The target is a gene transfer agent family protein.

Target sequence: MDFDDQLRRYFATDDLMSVTPDVLASGIEHMRVDFGLAQDGERRFALWAMLHMFGAAPDLDVAFDNEEDRNSARNLMELLERAAPE

Starting antibody Fv, numbered sequentially along VH and along VL: VH: QVQLEQSGAEVKKPGSSVKVSCKASGPILKYYYISWVRQAPGQGLEWMGRINSTSGTANYAQKFQGRVTFTADKSTATSYMELRSLKSEDTAVYYCARSIVLSRSNAFKVWGLGTTVTVSS VL: DIVMTQSPLSLPVIPGEPASISCRSSQSLLDSDGYNYLDWYLQKPGQSPQLLIYLASTRASGVPDRFSGSGSGTDFTLTISRVEAEDVGVYYCLQNTQRLPFTFGGGTKLEIK

Structure prediction before any mutation:
């Protein structure tokens, strides 16, 4: 699931410039609820990544109950800081 | 709403430097690139390079390598472009534009209004 | 560097008529993920560029559906089904594959005649 697809799902747009602060807060809260309910590992990770992009993700110990998922999240954090892909 | 606010117009002499700022305002994504794109009078668009706003890691187009430095201050959500050893052909409007690191697309969805830099003796 | 070639350089149109702008790249813009990394931007007189189309065919939010993008590999087209007066300006394609640097086409000036 691409990031722009997730934006359209939670905000009905891929352009956050057009989103009011209230709609933004509501969409982030919707993502938090969906994250808490998600049982599929891939969906749960995708929601965590979205929340992380908004600075709204829970700590890794709260978010994931196994070390493999926590390491995957750490690897994504490193990738997000690169200037160019490999 | 996200906007990119750029610093004001500059008039510079050949051989000097210019530093242009680009501040993101409104609700903020944590990870984004700021690209710098310039446009000489009556000419097309030219990509100069980009910086990761969080890490400060930058890539430069080879044409500008060694003359330009990008920096970022994540505490103020402000990115900077410094162009040194200015020549008359550096007279242009300099835009900042944002793309999203996690996005598949590298599209520039948000643009600054541009900063006019005039280099004349 | 990937060279981007746009045609025509100037495109006079009558309001209500269709318009097409061509963009051709020196290398394929199709990535192994199946997407073409080609954007279209419009710069209206006195304004910053604005995104119209990304990934060759995806319309950006708020862009009227009279704008469409097509093509793959090295040959791309922006189509305006019915030109309106507000569509005047210079259109640029941009390749933004992972092979830096990103490069723009030379632009196509759309004018009302």

None of these binders has been made or assayed, so all structures and effects on binding are predictions.

The first mutant is VH N52L, in CDR-H2. Asn52 hydrogen-bonds to the backbone of target Leu80, Glu81 and Arg82, where a helix ends, and rests against Glu81. The mutant comes out behind the starting design in the prediction. Its pose is uncertain, but leucine cannot form side-chain hydrogen bonds, which probably matters against this exposed backbone.

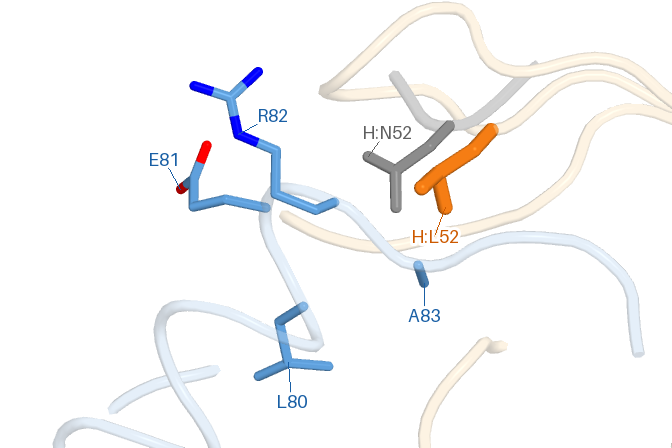
VH N52L near target Leu80 to Ala83, with the old side chain gray, the new one orange and target residues blue. Throughout, dashed lines are the polar contacts of just the one model drawn; the text follows the consensus of the predictions, so the two can differ.

VL Y54D replaces a framework tyrosine that hydrogen-bonds to target Arg8 and Asp14 and lies against Asp14. Predicted affinity is essentially unchanged, and the starting design remains the current lead. Asp54 makes no lasting contact, while VL Ser61 loses a hydrogen bond to target Asp14 and VH Thr54 leaves target Glu81. The tyrosine's bonds may contribute little net energy.

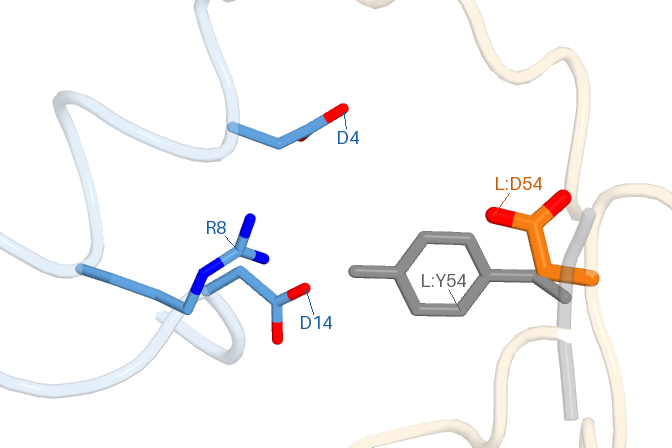
VL Y54D with target Asp4, Arg8 and Asp14.

In CDR-H3, VH R104K changes an arginine that forms a salt bridge with target Asp2. The calculation rates it level with the current lead, and it is not kept. Lys104 lies against Asp2 and bonds to it through its own backbone, so this particular salt bridge appears dispensable.

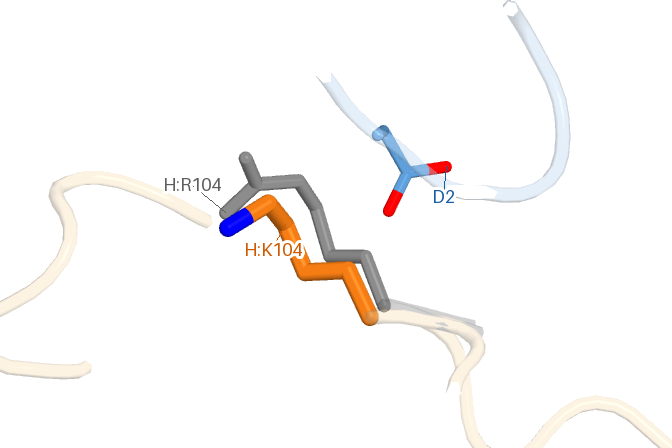
VH R104K beside target Asp2.

VH L102W + VL S61V alters CDR-H3 and CDR-L2. Leu102 sits among target Phe3, Ala49, Met53 and Leu80, and Ser61 hydrogen-bonds to target Thr13 and Asp14. Predicted affinity falls sharply. The complex cannot be modelled reliably. Tryptophan may overfill the hydrophobic site, and valine lacks serine's hydroxyl, but the two effects cannot be separated.

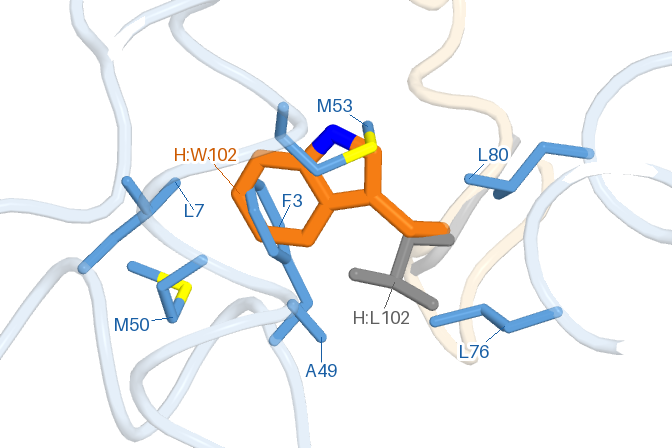
VH L102W, laid onto the earlier design's pose, with target Phe3, Ala49, Met53 and Leu80.

VH Y31S shortens a CDR-H1 residue that hydrogen-bonds to target His52 and covers His52, Met53 and Leu80. The calculation disfavors it. No dependable pose emerges; serine keeps a hydroxyl but probably lacks the reach and surface of the aromatic ring.

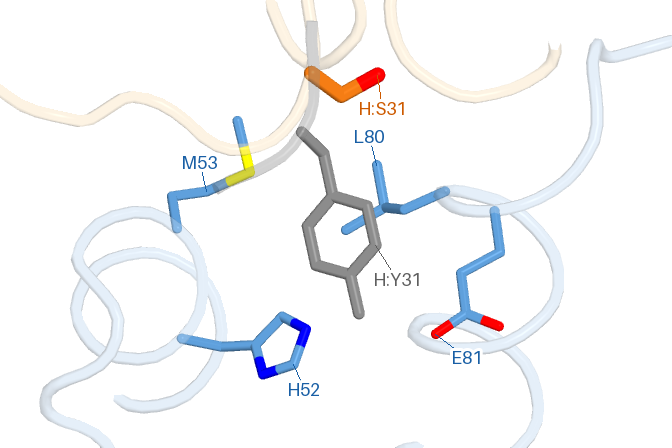
VH Y31S with target His52, Met53, Leu80 and Glu81.

Also in CDR-H1, VH L29V trims a leucine that contacts target Leu16, Met53 and Phe54. This mutant comes out ahead in the prediction and becomes the current lead. Val29 keeps Met53 and Phe54 but gives up Leu16, and VH Gln1 loses touch with target Met17. The contacts do not explain the gain, although a compact side chain might seat the loop more easily.

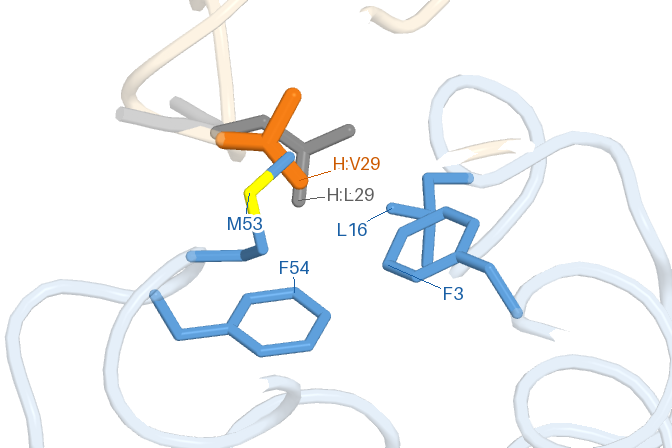
VH L29V with target Phe3, Leu16, Met53 and Phe54.

On this background, VH L102A cuts back the leucine lodged among target Phe3, Ala49, Met53 and Leu80. Predicted affinity falls. Ala102 reaches only Phe3 and Met53, and VH Val29 loses target Met53. Hydrogen bonds from VH Arg104 to target Asp2 and from VL Ser61 to the target Asp14 backbone also disappear. A methyl group probably leaves the site underfilled.

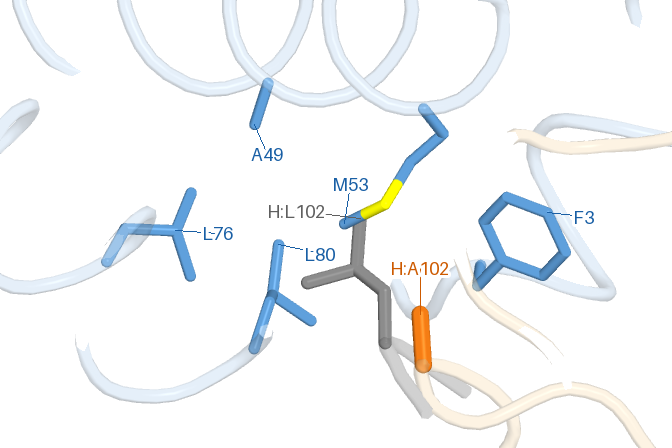
VH L102A with target Phe3, Ala49, Met53, Leu76 and Leu80.

VH K30T + L102I pairs a different replacement for that leucine with a mutation in CDR-H1, where Lys30 lies against target Met53 and forms a backbone-to-backbone hydrogen bond with it. The pair comes out behind the current lead in the prediction. Thr30 keeps the backbone bond and adds a side-chain bond but loses the packing. Ile102 trades target Ala49 for Leu76, and VH Tyr31 loses a contact with target Glu81. Isoleucine's branching may fit less well, though either mutation could be responsible.

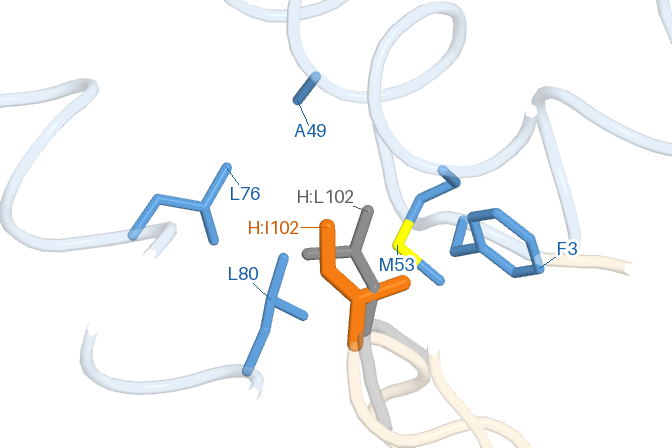
VH L102I with target Phe3, Ala49, Met53, Leu76 and Leu80.

VH S55R + A58T lies within CDR-H2. Ser55 rests on target Glu81 and hydrogen-bonds to its backbone, whereas Ala58 only grazes target Ala83. The calculation strongly disfavors this mutant. Arg55 spreads over target Leu80 to Arg82 and bonds to the backbone of Arg82 and Ala84, while Thr58 makes no stable contact. VH Tyr33 and Arg50 lose target Ala83, and VH Asn52 loses its bond to target Leu80. New contacts from VH Tyr31 to target Glu81 and VH Thr57 to target Ala84 apparently fail to compensate.

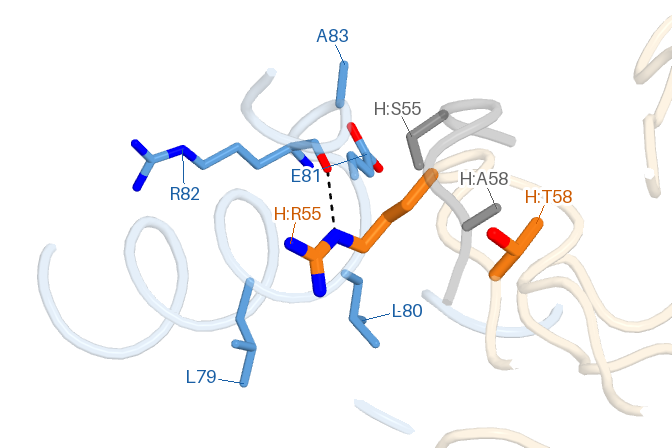
VH S55R + A58T with target Leu79 to Ala83.

VH A58L enlarges the same alanine at the edge of target Ala83. Predicted affinity drops steeply. Leu58 does not engage the target, yet VH Tyr31, Tyr33, Arg50, Asn52 and Thr57 gain and lose the same contacts as in the previous mutant. Extra bulk here may act indirectly, changing how CDR-H2 meets the target's tail.

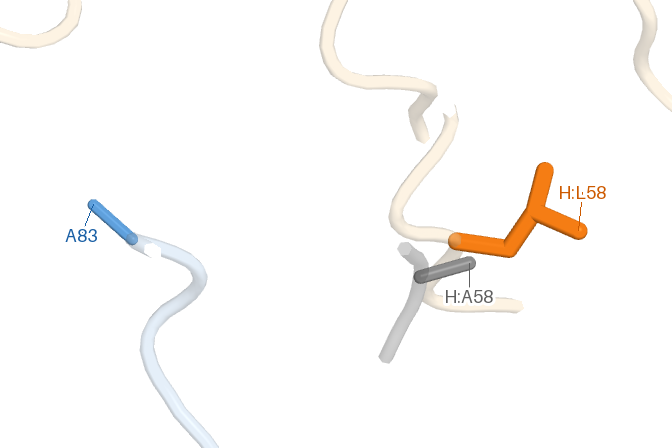
VH A58L near target Ala83.

VH N52Y + N106G replaces the asparagine bonded to the backbone of target Leu80 to Arg82, along with a CDR-H3 asparagine that has no persistent target contact. The mutant is disfavored by the calculation. Tyr52 keeps only the bond to Leu80 and lies against Leu80 and Ala83, while Gly106 stays clear of the target. VH Tyr31 and Ser55 gain bonds to target Glu81 and Arg82, respectively, but VH Tyr33 and Arg50 again lose Ala83. The disturbed network is a plausible cause, although N106G may contribute.

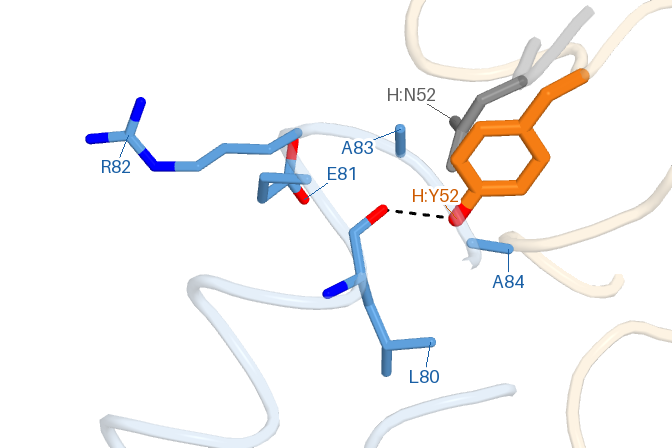
VH N52Y with target Leu80 to Ala84.

VH S55R is next made alone, replacing the serine bonded to the target Glu81 backbone. It comes out far behind in the prediction. The model cannot place it with confidence. Arginine is therefore sufficient for a large predicted loss without A58T, probably because this close approach suits a short side chain.

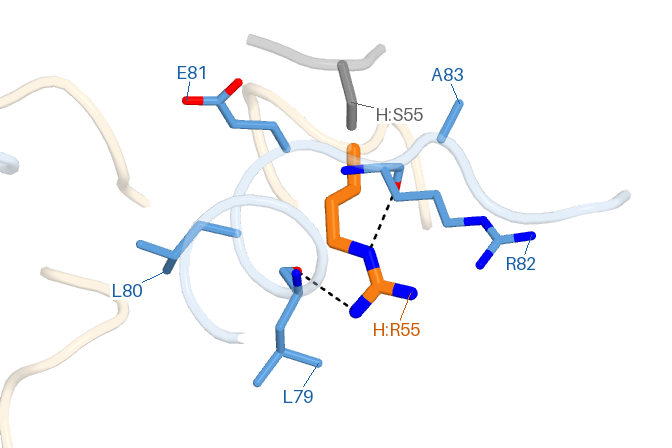
VH S55R with target Leu79 to Ala83.

VH G26S + VL L100K changes two peripheral residues: Gly26 in CDR-H1 brushes target Met17, and Leu100 in CDR-L3 brushes target Ala84. Predicted affinity holds steady, and the current lead is retained. Neither new residue makes a lasting contact, and VH Tyr31 loses its packing on target Glu81. Both positions seem too marginal for these mutations to matter much.

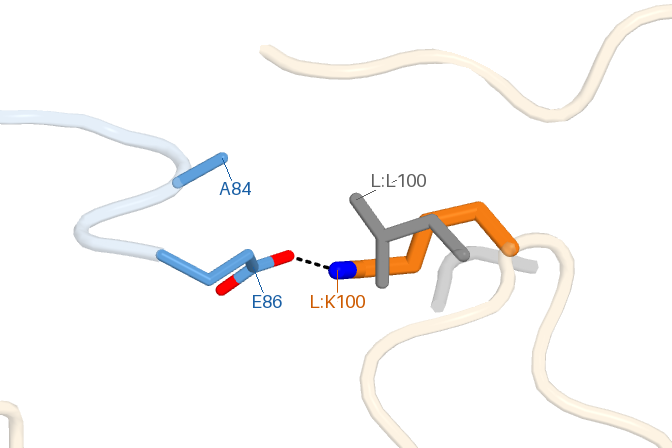
VL L100K near target Ala84 and Glu86.

VH N52L returns, now on the L29V background, again removing the amide that bonds to target Leu80, Glu81 and Arg82. Predicted affinity falls by a wide margin. Leu52 lies against Arg82 and Ala83 without hydrogen bonds, VH Arg50 loses its bond to target Ala83, and VH Ser55 no longer rests on target Glu81. VH Tyr31 gains a bond to Glu81, but hydrophobic packing appears to be a poor substitute for the asparagine's network.

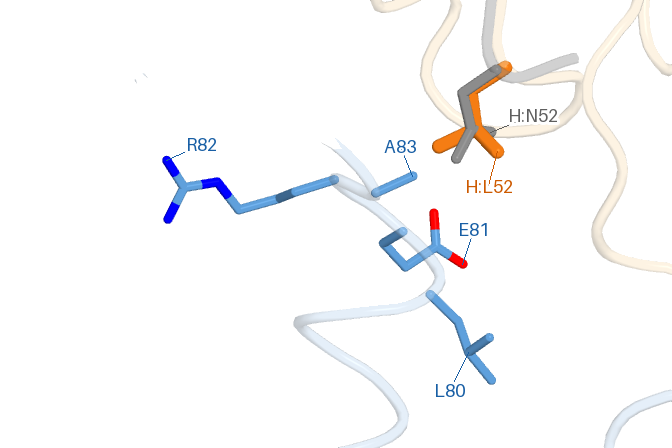
VH N52L with target Leu80 to Ala83.

VH T57H + VL A60I involves CDR-H2 and CDR-L2. Thr57 contacts target Ala83, and Ala60 makes only glancing contact with target Asp14. The calculation strongly favors this mutant, which becomes the current lead. His57 keeps Ala83 and adds a hydrogen bond to the target Glu81 backbone, while Ile60 reaches target Asp15. VH Arg104 loses a backbone bond to target Asp2. Both longer side chains plausibly extend the interface, but neither can be credited alone.

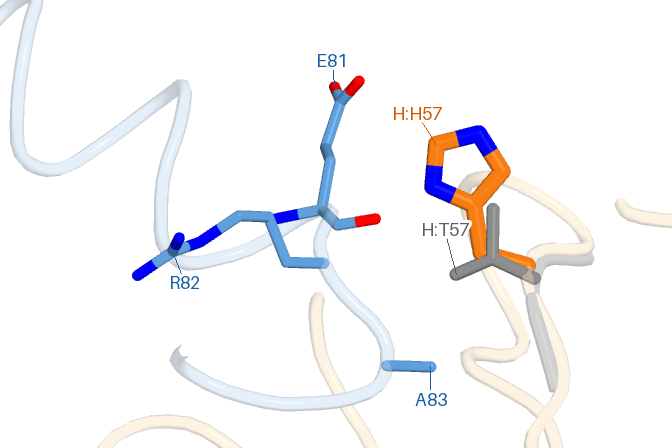
VH T57H with target Glu81, Arg82 and Ala83.

VH Y33A + VL I60D replaces the CDR-H1 tyrosine that bonds to the target Arg82 backbone and rests on Ala83, together with the isoleucine against target Asp15. The pair is heavily disfavored by the calculation. Its binding mode is unresolved. Alanine removes both ring and hydroxyl, and aspartate may be repelled by target Asp14 and Asp15; either could account for the result.

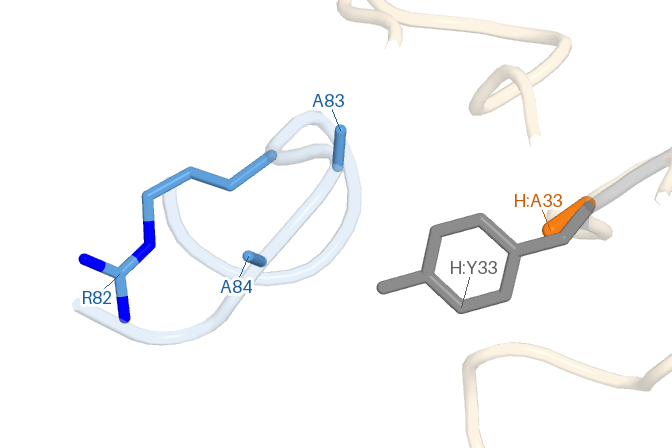
VH Y33A, laid onto the earlier design's pose, with target Arg82, Ala83 and Ala84.

The best design overall carries VH L29V + T57H + VL A60I. It comes out far ahead of the starting design in the prediction, with a confidently modelled interface.

Final sequence: VH: QVQLEQSGAEVKKPGSSVKVSCKASGPIVKYYYISWVRQAPGQGLEWMGRINSTSGHANYAQKFQGRVTFTADKSTATSYMELRSLKSEDTAVYYCARSIVLSRSNAFKVWGLGTTVTVSS VL: DIVMTQSPLSLPVIPGEPASISCRSSQSLLDSDGYNYLDWYLQKPGQSPQLLIYLASTRISGVPDRFSGSGSGTDFTLTISRVEAEDVGVYYCLQNTQRLPFTFGGGTKLEIK

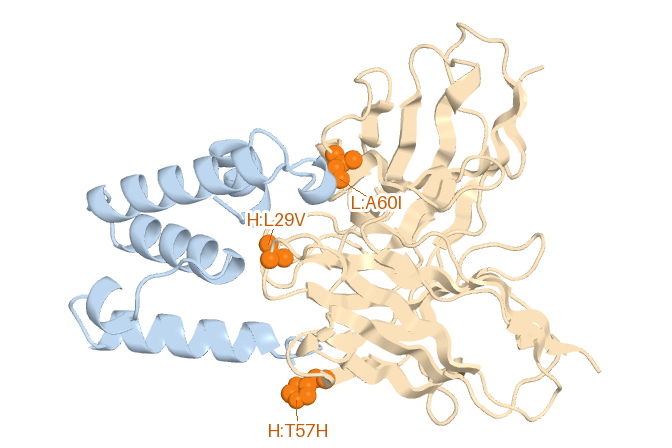
The final complex, with the target pale blue, the binder pale orange and side chains that differ from the start as orange spheres.

On the hydrophobic face formed by target Phe3, Ala49, Met53, Phe54 and Leu80, the predictions favor closely fitted side chains: valine at VH 29, tyrosine at VH 31 and leucine at VH 102. Shrinking Tyr31 or Leu102 is disfavored, as are the double mutants with tryptophan or isoleucine at VH 102.

Along the backbone of target Leu80 to Ala83, they favor well-placed hydrogen-bonding groups, supplied by VH Tyr33, Arg50, Asn52, Ser55 and His57. Leucine at VH 52, arginine at VH 55 and added bulk at VH 58 are best avoided.

Near target Asp14 and Asp15, the favored design has isoleucine at VL 60, with support only from its pairing with VH His57, and keeps VL Ser61. An acidic residue at VL 60 is suspect. VL Y54D and VH R104K make little predicted difference, so the calculation puts more weight on hydrophobic fit and the backbone network than on these contacts with charged side chains.